Engineer: Which part of the target does the binder cover? The target is an antibiotic biosynthesis monooxygenase from Paracoccaceae, and the sequence may be one domain of it: MIHEVAAIQIKPEAGILFERAFLRAVPLFERAKGCRFIRLERSVEDPLRYLIVIGWDMIEDHVSGFRSSEDYGRWRDLVGDLFAAPPLVDHTEVIVAYSLKDIG
The binder is a nanobody, numbered straight along its chain, and the first working design is: QVQLVETGGGLVQPGGSLKLSCAASGSISSFADVGWYRQAPGKQRELVATMIRNGSKYSEDSVKGRFTISRDNAKNTVYLQMNSLKPEDTAVYYCNALILSSSSVDYWGQGTQVTVSS

Predicted starting complex, target first:
Amino acid sequence: MIHEVAAIQIKPEAGILFERAFLRAVPLFERAKGCRFIRLERSVEDPLRYLIVIGWDMIEDHVSGFRSSEDYGRWRDLVGDLFAAPPLVDHTEVIVAYSLKDIG
Amino acid sequence: QVQLVETGGGLVQPGGSLKLSCAASGSISSFADVGWYRQAPGKQRELVATMIRNGSKYSEDSVKGRFTISRDNAKNTVYLQMNSLKPEDTAVYYCNALILSSSSVDYWGQGTQVTVSS
């Protein structure tokens, strides 16, 4: 499994609109071949900066499958006008993960 | 399937207030978002106000400070409090909601007319 990591800057005062648009986009990813999960994170330092993390079975499911689909067009329709700059997209794989619990 | 029914529209003078209600046929606690749209004659339907499940709210610039979206989960009802009404607010107002599920379908009410005229 590969993670798509997209860094997104949103136009002034459009943060809530983007969060809503993302919720409306969830079905597009739910039905995408190889999509395992989707998560939206908002920067604490800049509330107009977001990180999208999407789990894909293979990178090709994202870059060849989803990116060439009609649903990618629907995604762009939902969010494209809200971006202040083009998203910065990268792909990562988990090398180390631990679930740590603070036992107070 | 969820049904949404708007009430509370009517004729009101400029500067007046109205409170719109959107009654849902099922639990609204599972709604991912709720919102109010309006459509004036000859215009496109536009988002007026919305609330996502975490409680964050948005209102379009022309209604900021005048319109407030809220909800009451116990009554399965979404509200739009409309204050300081202007003739430009004249429109049919529609309730809309999204439920995230395997079928992930949004729902619309039939609309309620709001007319602001002296």

Analyst: It covers a mostly helical face. Target residues I16, L17, L23, V26 and P27 offer greasy surface, R20 and R24 add positive charge, and E13 and E19 add negative charge. On the binder, D33 in CDR1 forms salt bridges with R20 and R24, and D106 in CDR3 forms another with R24. CDR2 lies over I16, L17 and R20, while L98 and L100 in CDR3 cover L23, R24 and V26. Framework K64 pairs with E13. Both the structures and the binding effects here are calculated; no experiment has tested them.

Engineer: The first mutant has two swaps: I to V at position 52 and S to N at position 101. In the working design, I52 in CDR2 packs against target E19, R20 and L23, and S101 in CDR3 just grazes E30. Could the pair boost the avidity of the binder for the target?

Analyst: No, it is predicted to reduce binding, so the working design stays. The model finds no reliable placement for the mutant, so its new contacts can't be read. V is smaller than I and may cover less of the target, but the swaps came together and neither can be blamed alone.

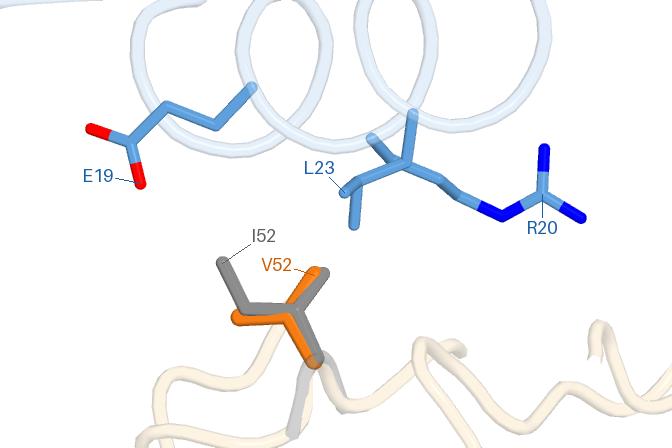
I to V at position 52, near target E19, R20 and L23; the old side chain is gray, the new one orange and the target's residues blue. The close-ups each come from a single predicted structure, whose polar contacts are dashed; a bond that most other predictions lack is treated as absent in the text.

Engineer: When you have a moment, I would like to know how L to E at position 98 compares with the working design in its affinity for the target. L98, in CDR3, packs on target L23 and R24.

Analyst: It is predicted to fall far short, and the working design is kept. The pose is too uncertain to show what E98 touches. An acid near R24 sounds attractive, but it probably can't replace the greasy cover L98 gives L23.

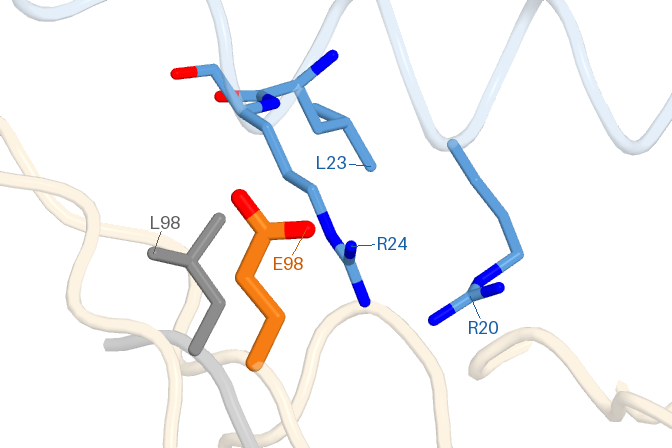
L to E at position 98, with target R20, L23 and R24.

Engineer: The next mutant combines A to N at 32, S to E at 56 and L to E at 100. A32 in CDR1 lightly touches target L23, S56 in CDR2 packs on I16, and L100 in CDR3 packs on V26. After these swaps, does the binder bind more or less avidly?

Analyst: Much less avidly, the predictions suggest, so nothing carries forward. No dependable pose emerges. Two of the swaps set a charge against greasy target residues, a likely cost, though the trio can't be separated.

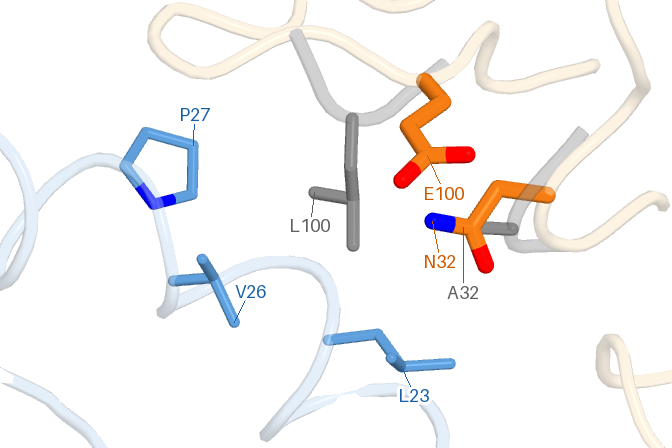
A to N at position 32 and L to E at position 100, laid onto the earlier design's pose, with target L23, V26 and P27.

Engineer: Would A to P at position 32, on its own, outcompete the working design for the target? A32 makes only that light contact with target L23.

Analyst: No, it would plausibly lose by a wide margin, according to the model. The working design is unchanged. The mutant's contacts can't be resolved. P is bulkier than A and stiffens the backbone, which may disturb CDR1 beside the important D33.

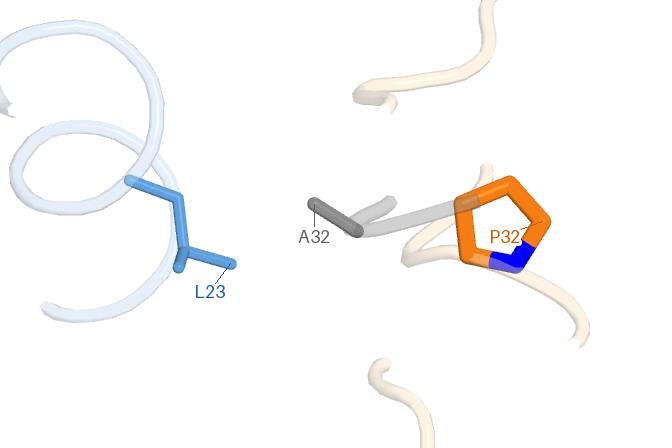
A to P at position 32, near target L23.

Engineer: Now T to D at 50 with L to Q at 98. T50 in CDR2 hydrogen-bonds to target R20 and packs on it, and L98 packs on L23 and R24. Could this pair boost avidity?

Analyst: No, it likely reduces binding, by the model's estimate, and the pair is dropped. The binder settles in a different pose, where D50 forms salt bridges with target R24 and R74, while Q98 makes only loose contact with L17, R20 and R24. New salt bridges evidently don't guarantee a better prediction; the lost greasy contact at 98 may be part of the cost.

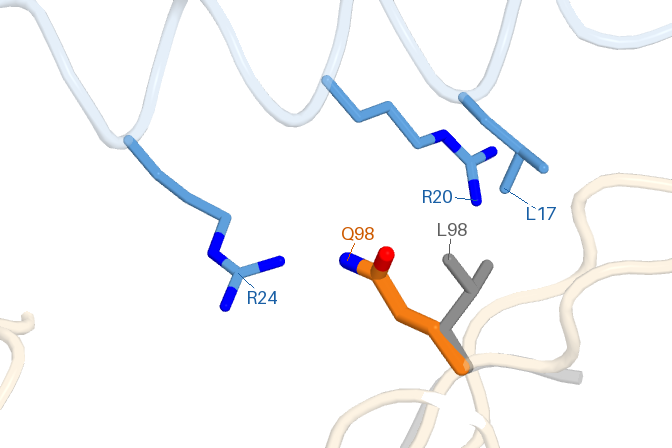
L to Q at position 98, with the old binder laid onto the new pose, near target L17, R20 and R24.

Engineer: How does the mutant with D to S at 33 and S to D at 101 compare with the working design in affinity? D33 packs on target R20 and forms salt bridges with R20 and R24; S101 sits at the edge, near E30.

Analyst: It is predicted to fall far short of the working design, which stands. There is no trustworthy pose to read. S33 has no charge to offer the two arginines, and D101 would put an acid near an acid, so either swap could contribute.

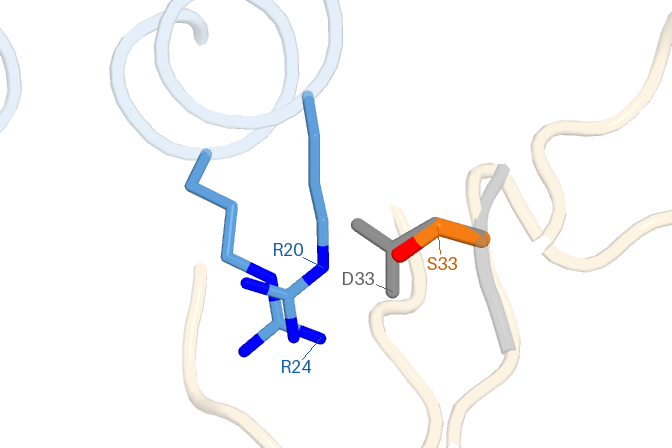
D to S at position 33, laid onto the earlier design's pose, with target R20 and R24.

Engineer: Back to position 32, this time A to I alone. A32 still only brushes target L23. Does the binder then bind more or less avidly?

Analyst: Far less avidly, it seems from the predictions, so A32 remains. The model can't place this mutant with confidence either. Extra greasy surface near L23 might have helped, but I is much larger than A, and crowding is a plausible reason.

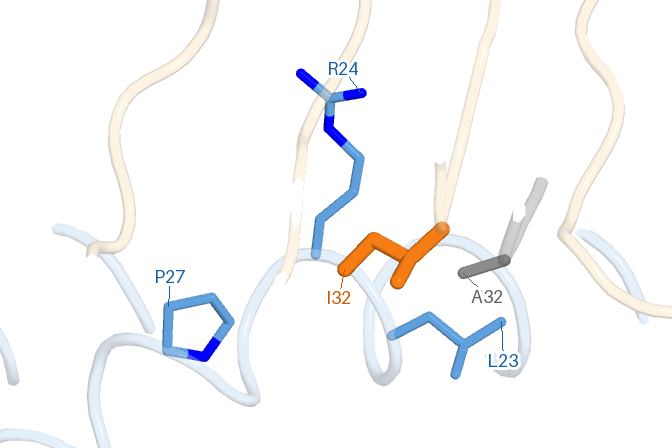
A to I at position 32, with target L23, R24 and P27.

Engineer: Would A to E at position 97 outcompete the working design? A97, in CDR3, lightly touches target R24.

Analyst: No, plausibly it would lose, the model indicates, and A97 stays. The binder shifts to another pose, and E97 holds no lasting contact with the target. The larger, charged side chain may not fit where A97 sat, even with an arginine close by.

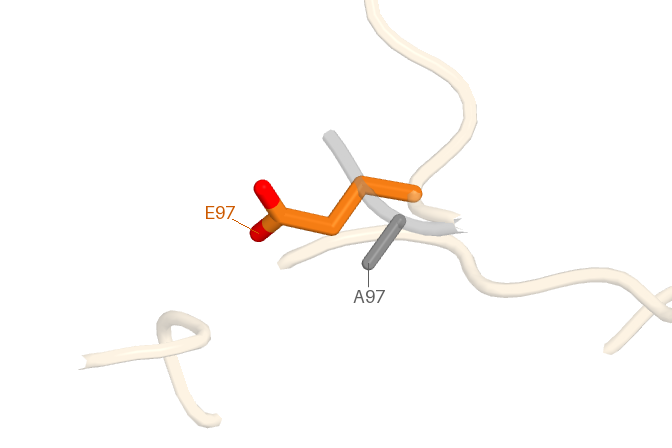
A to E at position 97, with the old binder laid onto the new pose; no target residue is close enough to be drawn.

Engineer: The next mutant has Y to H at 58 and L to V at 100. Y58 in CDR2 packs on target I16 and L17, and L100 packs on V26. Could it boost avidity?

Analyst: No, it is predicted to reduce binding severely, and both swaps are left out. The new contacts are too uncertain to describe. V is smaller than L and may cover V26 less well, but H58 changed at the same time, so the cause stays open.

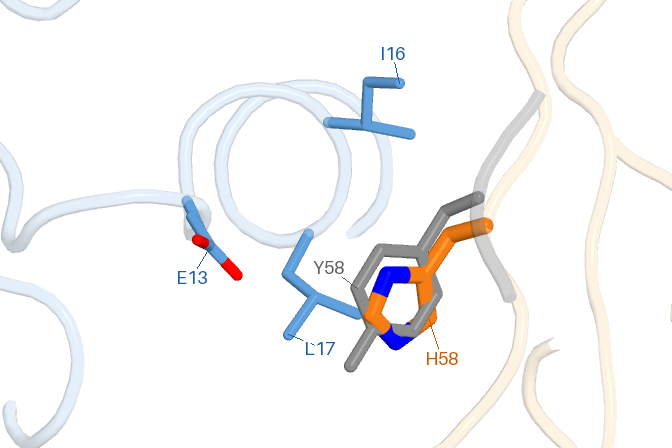
Y to H at position 58, with target E13, I16 and L17.

Engineer: Y to H at 58 again, now with L to Y at 98 and S to G at 103. Y58 packs on target I16 and L17, L98 on L23 and R24, and S103 in CDR3 has no steady contact. How does its affinity compare with the working design's?

Analyst: It is predicted to outperform it, and becomes the working design with all three swaps. H58 keeps both of its contacts, Y98 packs on R24, and G103 still touches nothing steadily. I52 loses its contact with L23. An aromatic ring suits an arginine, so Y98 may help, but no single swap earns the credit.

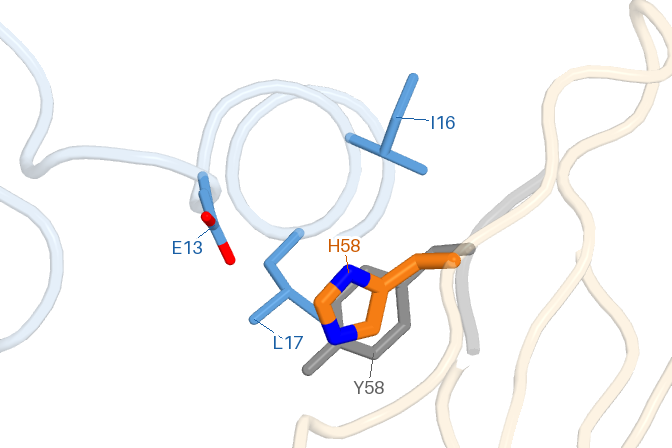
Y to H at position 58, with target E13, I16 and L17.

Engineer: From there, take I to V at 52, A to T at 97 and Y to W at 98. I52 now packs on target I16 and R20, A97 grazes R24, and Y98 packs on R24. Is binding more or less avid?

Analyst: Much less avid, on the model's evidence, so the working design holds. Its pose can't be trusted. W is aromatic like Y but larger, while V is smaller than I; the contacts don't show which swap matters.

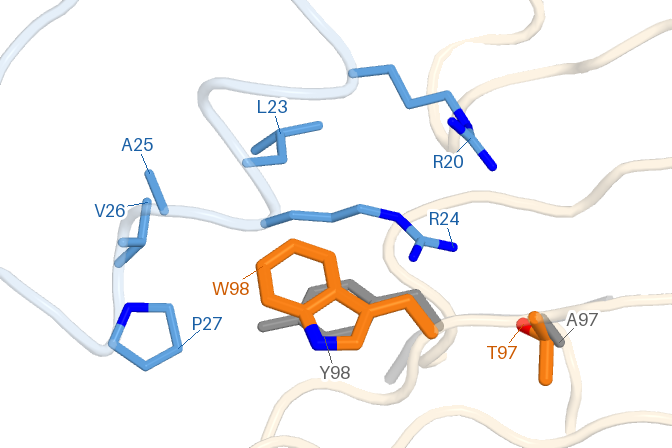
A to T at position 97 and Y to W at position 98, laid onto the earlier design's pose, with target R20, L23, R24, A25, V26 and P27.

Engineer: Would D to P at 33 with Y to M at 98 outcompete the working design? D33 holds target R20 and R24 through salt bridges, and Y98 packs on R24.

Analyst: No, it would plausibly lose heavily, as modelled, and neither swap is kept. The mutant has no clear pose. P33 removes the negative charge facing two arginines, a likely loss, though M98 may also contribute.

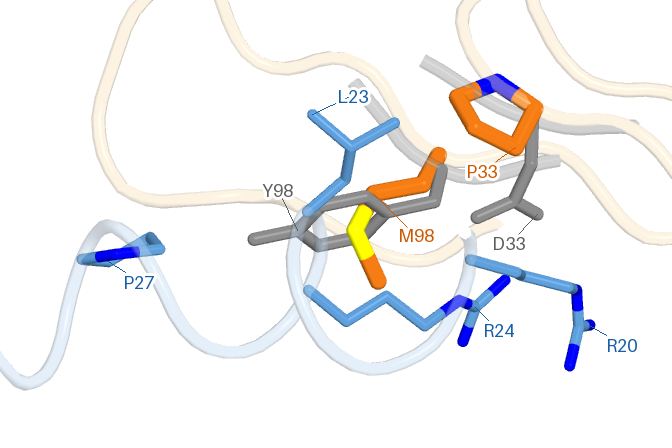
D to P at position 33 and Y to M at position 98, laid onto the earlier design's pose, with target R20, L23, R24 and P27.

Engineer: Could I to L at position 52, alone, boost avidity? I52 packs on target I16 and R20.

Analyst: Yes, it likely boosts binding, the predictions say, and L52 joins the working design. L52 packs on the same two residues. It keeps the size and greasiness of I in a different shape, which may fit better, but the contact list doesn't explain the gain.

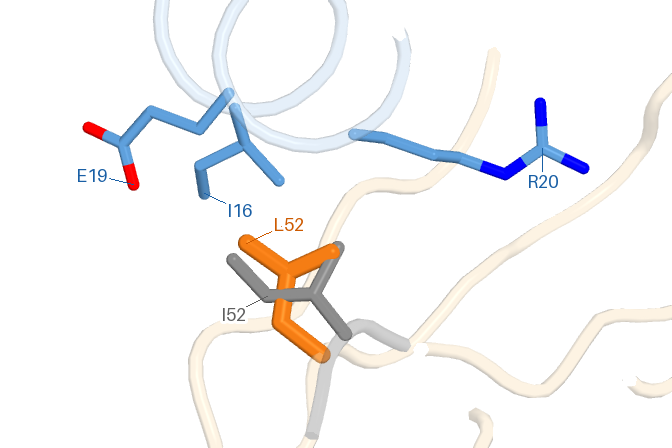
I to L at position 52, with target I16, E19 and R20.

Engineer: Next, K to I at 57, Y to E at 98 and S to Y at 102. K57 in CDR2 skims target I16, Y98 now packs on L23 and R24, and S102 in CDR3 skims E30. How does the affinity compare?

Analyst: It is predicted to fall far below the working design, which remains. No contacts can be read with confidence. E98 gives up the aromatic ring, and an acid alone at 98 also fared badly in the starting design, so it is a reasonable suspect among the three.

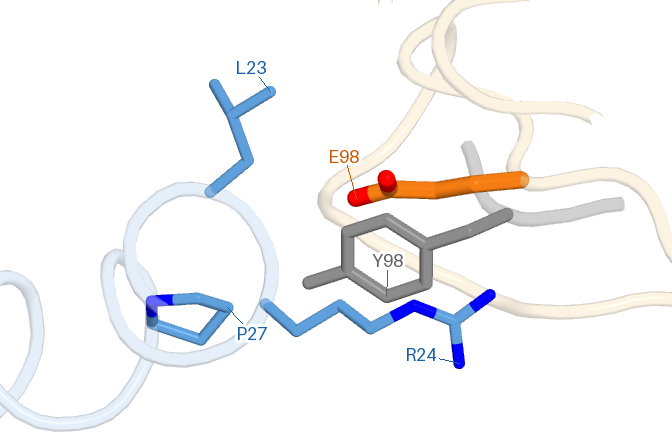
Y to E at position 98, laid onto the earlier design's pose, with target L23, R24 and P27.

Engineer: And Y to D at 98 by itself, given that Y98 packs on target L23 and R24? Does the binder bind more or less avidly?

Analyst: Far less avidly, the model suggests, so Y98 stays. The pose is again unreliable. D is short and charged, so it probably can't cover L23 as Y does, whatever it might offer R24.

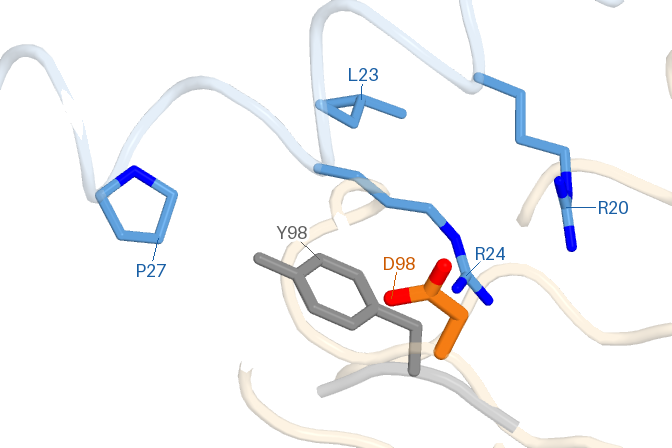
Y to D at position 98, laid onto the earlier design's pose, with target R20, L23, R24 and P27.

Engineer: Would S to G at both 56 and 104 outcompete the working design? S56 packs on target I16, and S104 in CDR3 lightly touches P27.

Analyst: Yes, plausibly it would, by prediction, and both glycines carry forward. G56 only lightly touches I16, G104 still grazes P27, and L52 gains packing on E19. Less bulk at 56 may let L52 settle better, but the two swaps weren't separated.

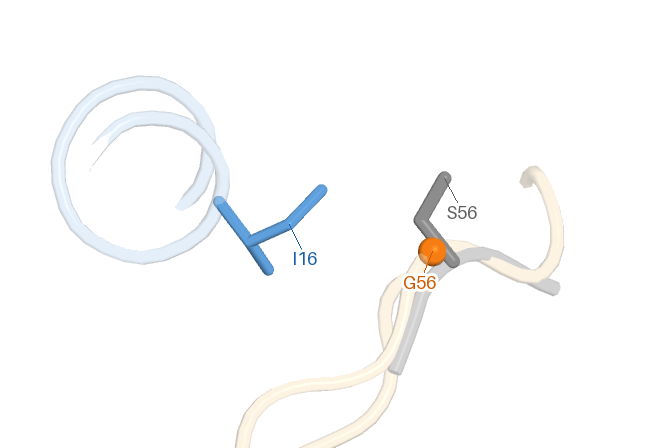
S to G at position 56, near target I16.

Engineer: Then T to S at 50 and N to Y at 96. T50 hydrogen-bonds to target R20 and packs on it; N96 in CDR3 hydrogen-bonds to R24. Could this boost avidity?

Analyst: No, it likely reduces binding, the model predicts, so both are rejected. S50 hardly meets R20, and Y96 hydrogen-bonds to R20 instead of R24. A32, L47 and N54 gain contacts with L23, R20 and E19 respectively, yet the prediction still drops. Weaker contact at 50 may matter, but the pair leaves that unsettled.

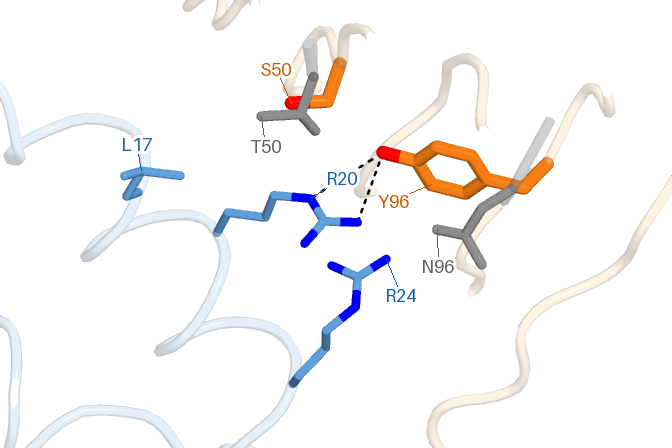
T to S at position 50 and N to Y at position 96, with target L17, R20 and R24.

Engineer: Which design is the overall best?

Analyst: The one with L52, G56, H58, Y98, G103 and G104. It is predicted to bind far better than the start, with moderate confidence in its interface: QVQLVETGGGLVQPGGSLKLSCAASGSISSFADVGWYRQAPGKQRELVATMLRNGGKHSEDSVKGRFTISRDNAKNTVYLQMNSLKPEDTAVYYCNAYILSSGGVDYWGQGTQVTVSS

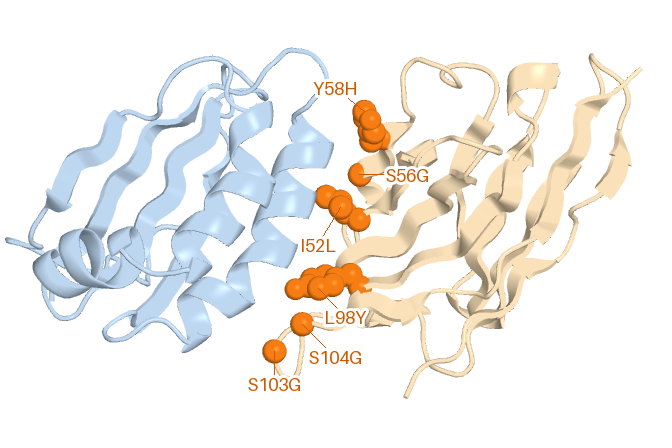
The whole final complex, with the target pale blue, the binder pale orange and the side chains that differ from the start as orange spheres.

Engineer: What does this target want from a binder?

Analyst: The predictions favor acids at D33 and D106 facing target R20 and R24, with T50 and N96 adding polar contacts to the same arginines. D33, T50 and N96 were changed only alongside other swaps, and D106 never was, so their individual worth is inferred.

At 52, a full-sized greasy side chain is favored: L beat I on its own, while both mutants with V did worse in company. At 98, Y is the best found, though it arrived with other swaps. E and D each failed there alone, so nearby arginines don't make every position suitable for an acid. L100 covers V26 and P27, and both mutants that changed it, to E or V, fared badly.

Keep A32 small, since P and I each failed alone, and avoid E at 97. H58 still covers I16 and L17, but its own effect is unresolved, as is that of each glycine. Above all, judge a swap by the whole interface: added salt bridges or contacts didn't always bring a better prediction.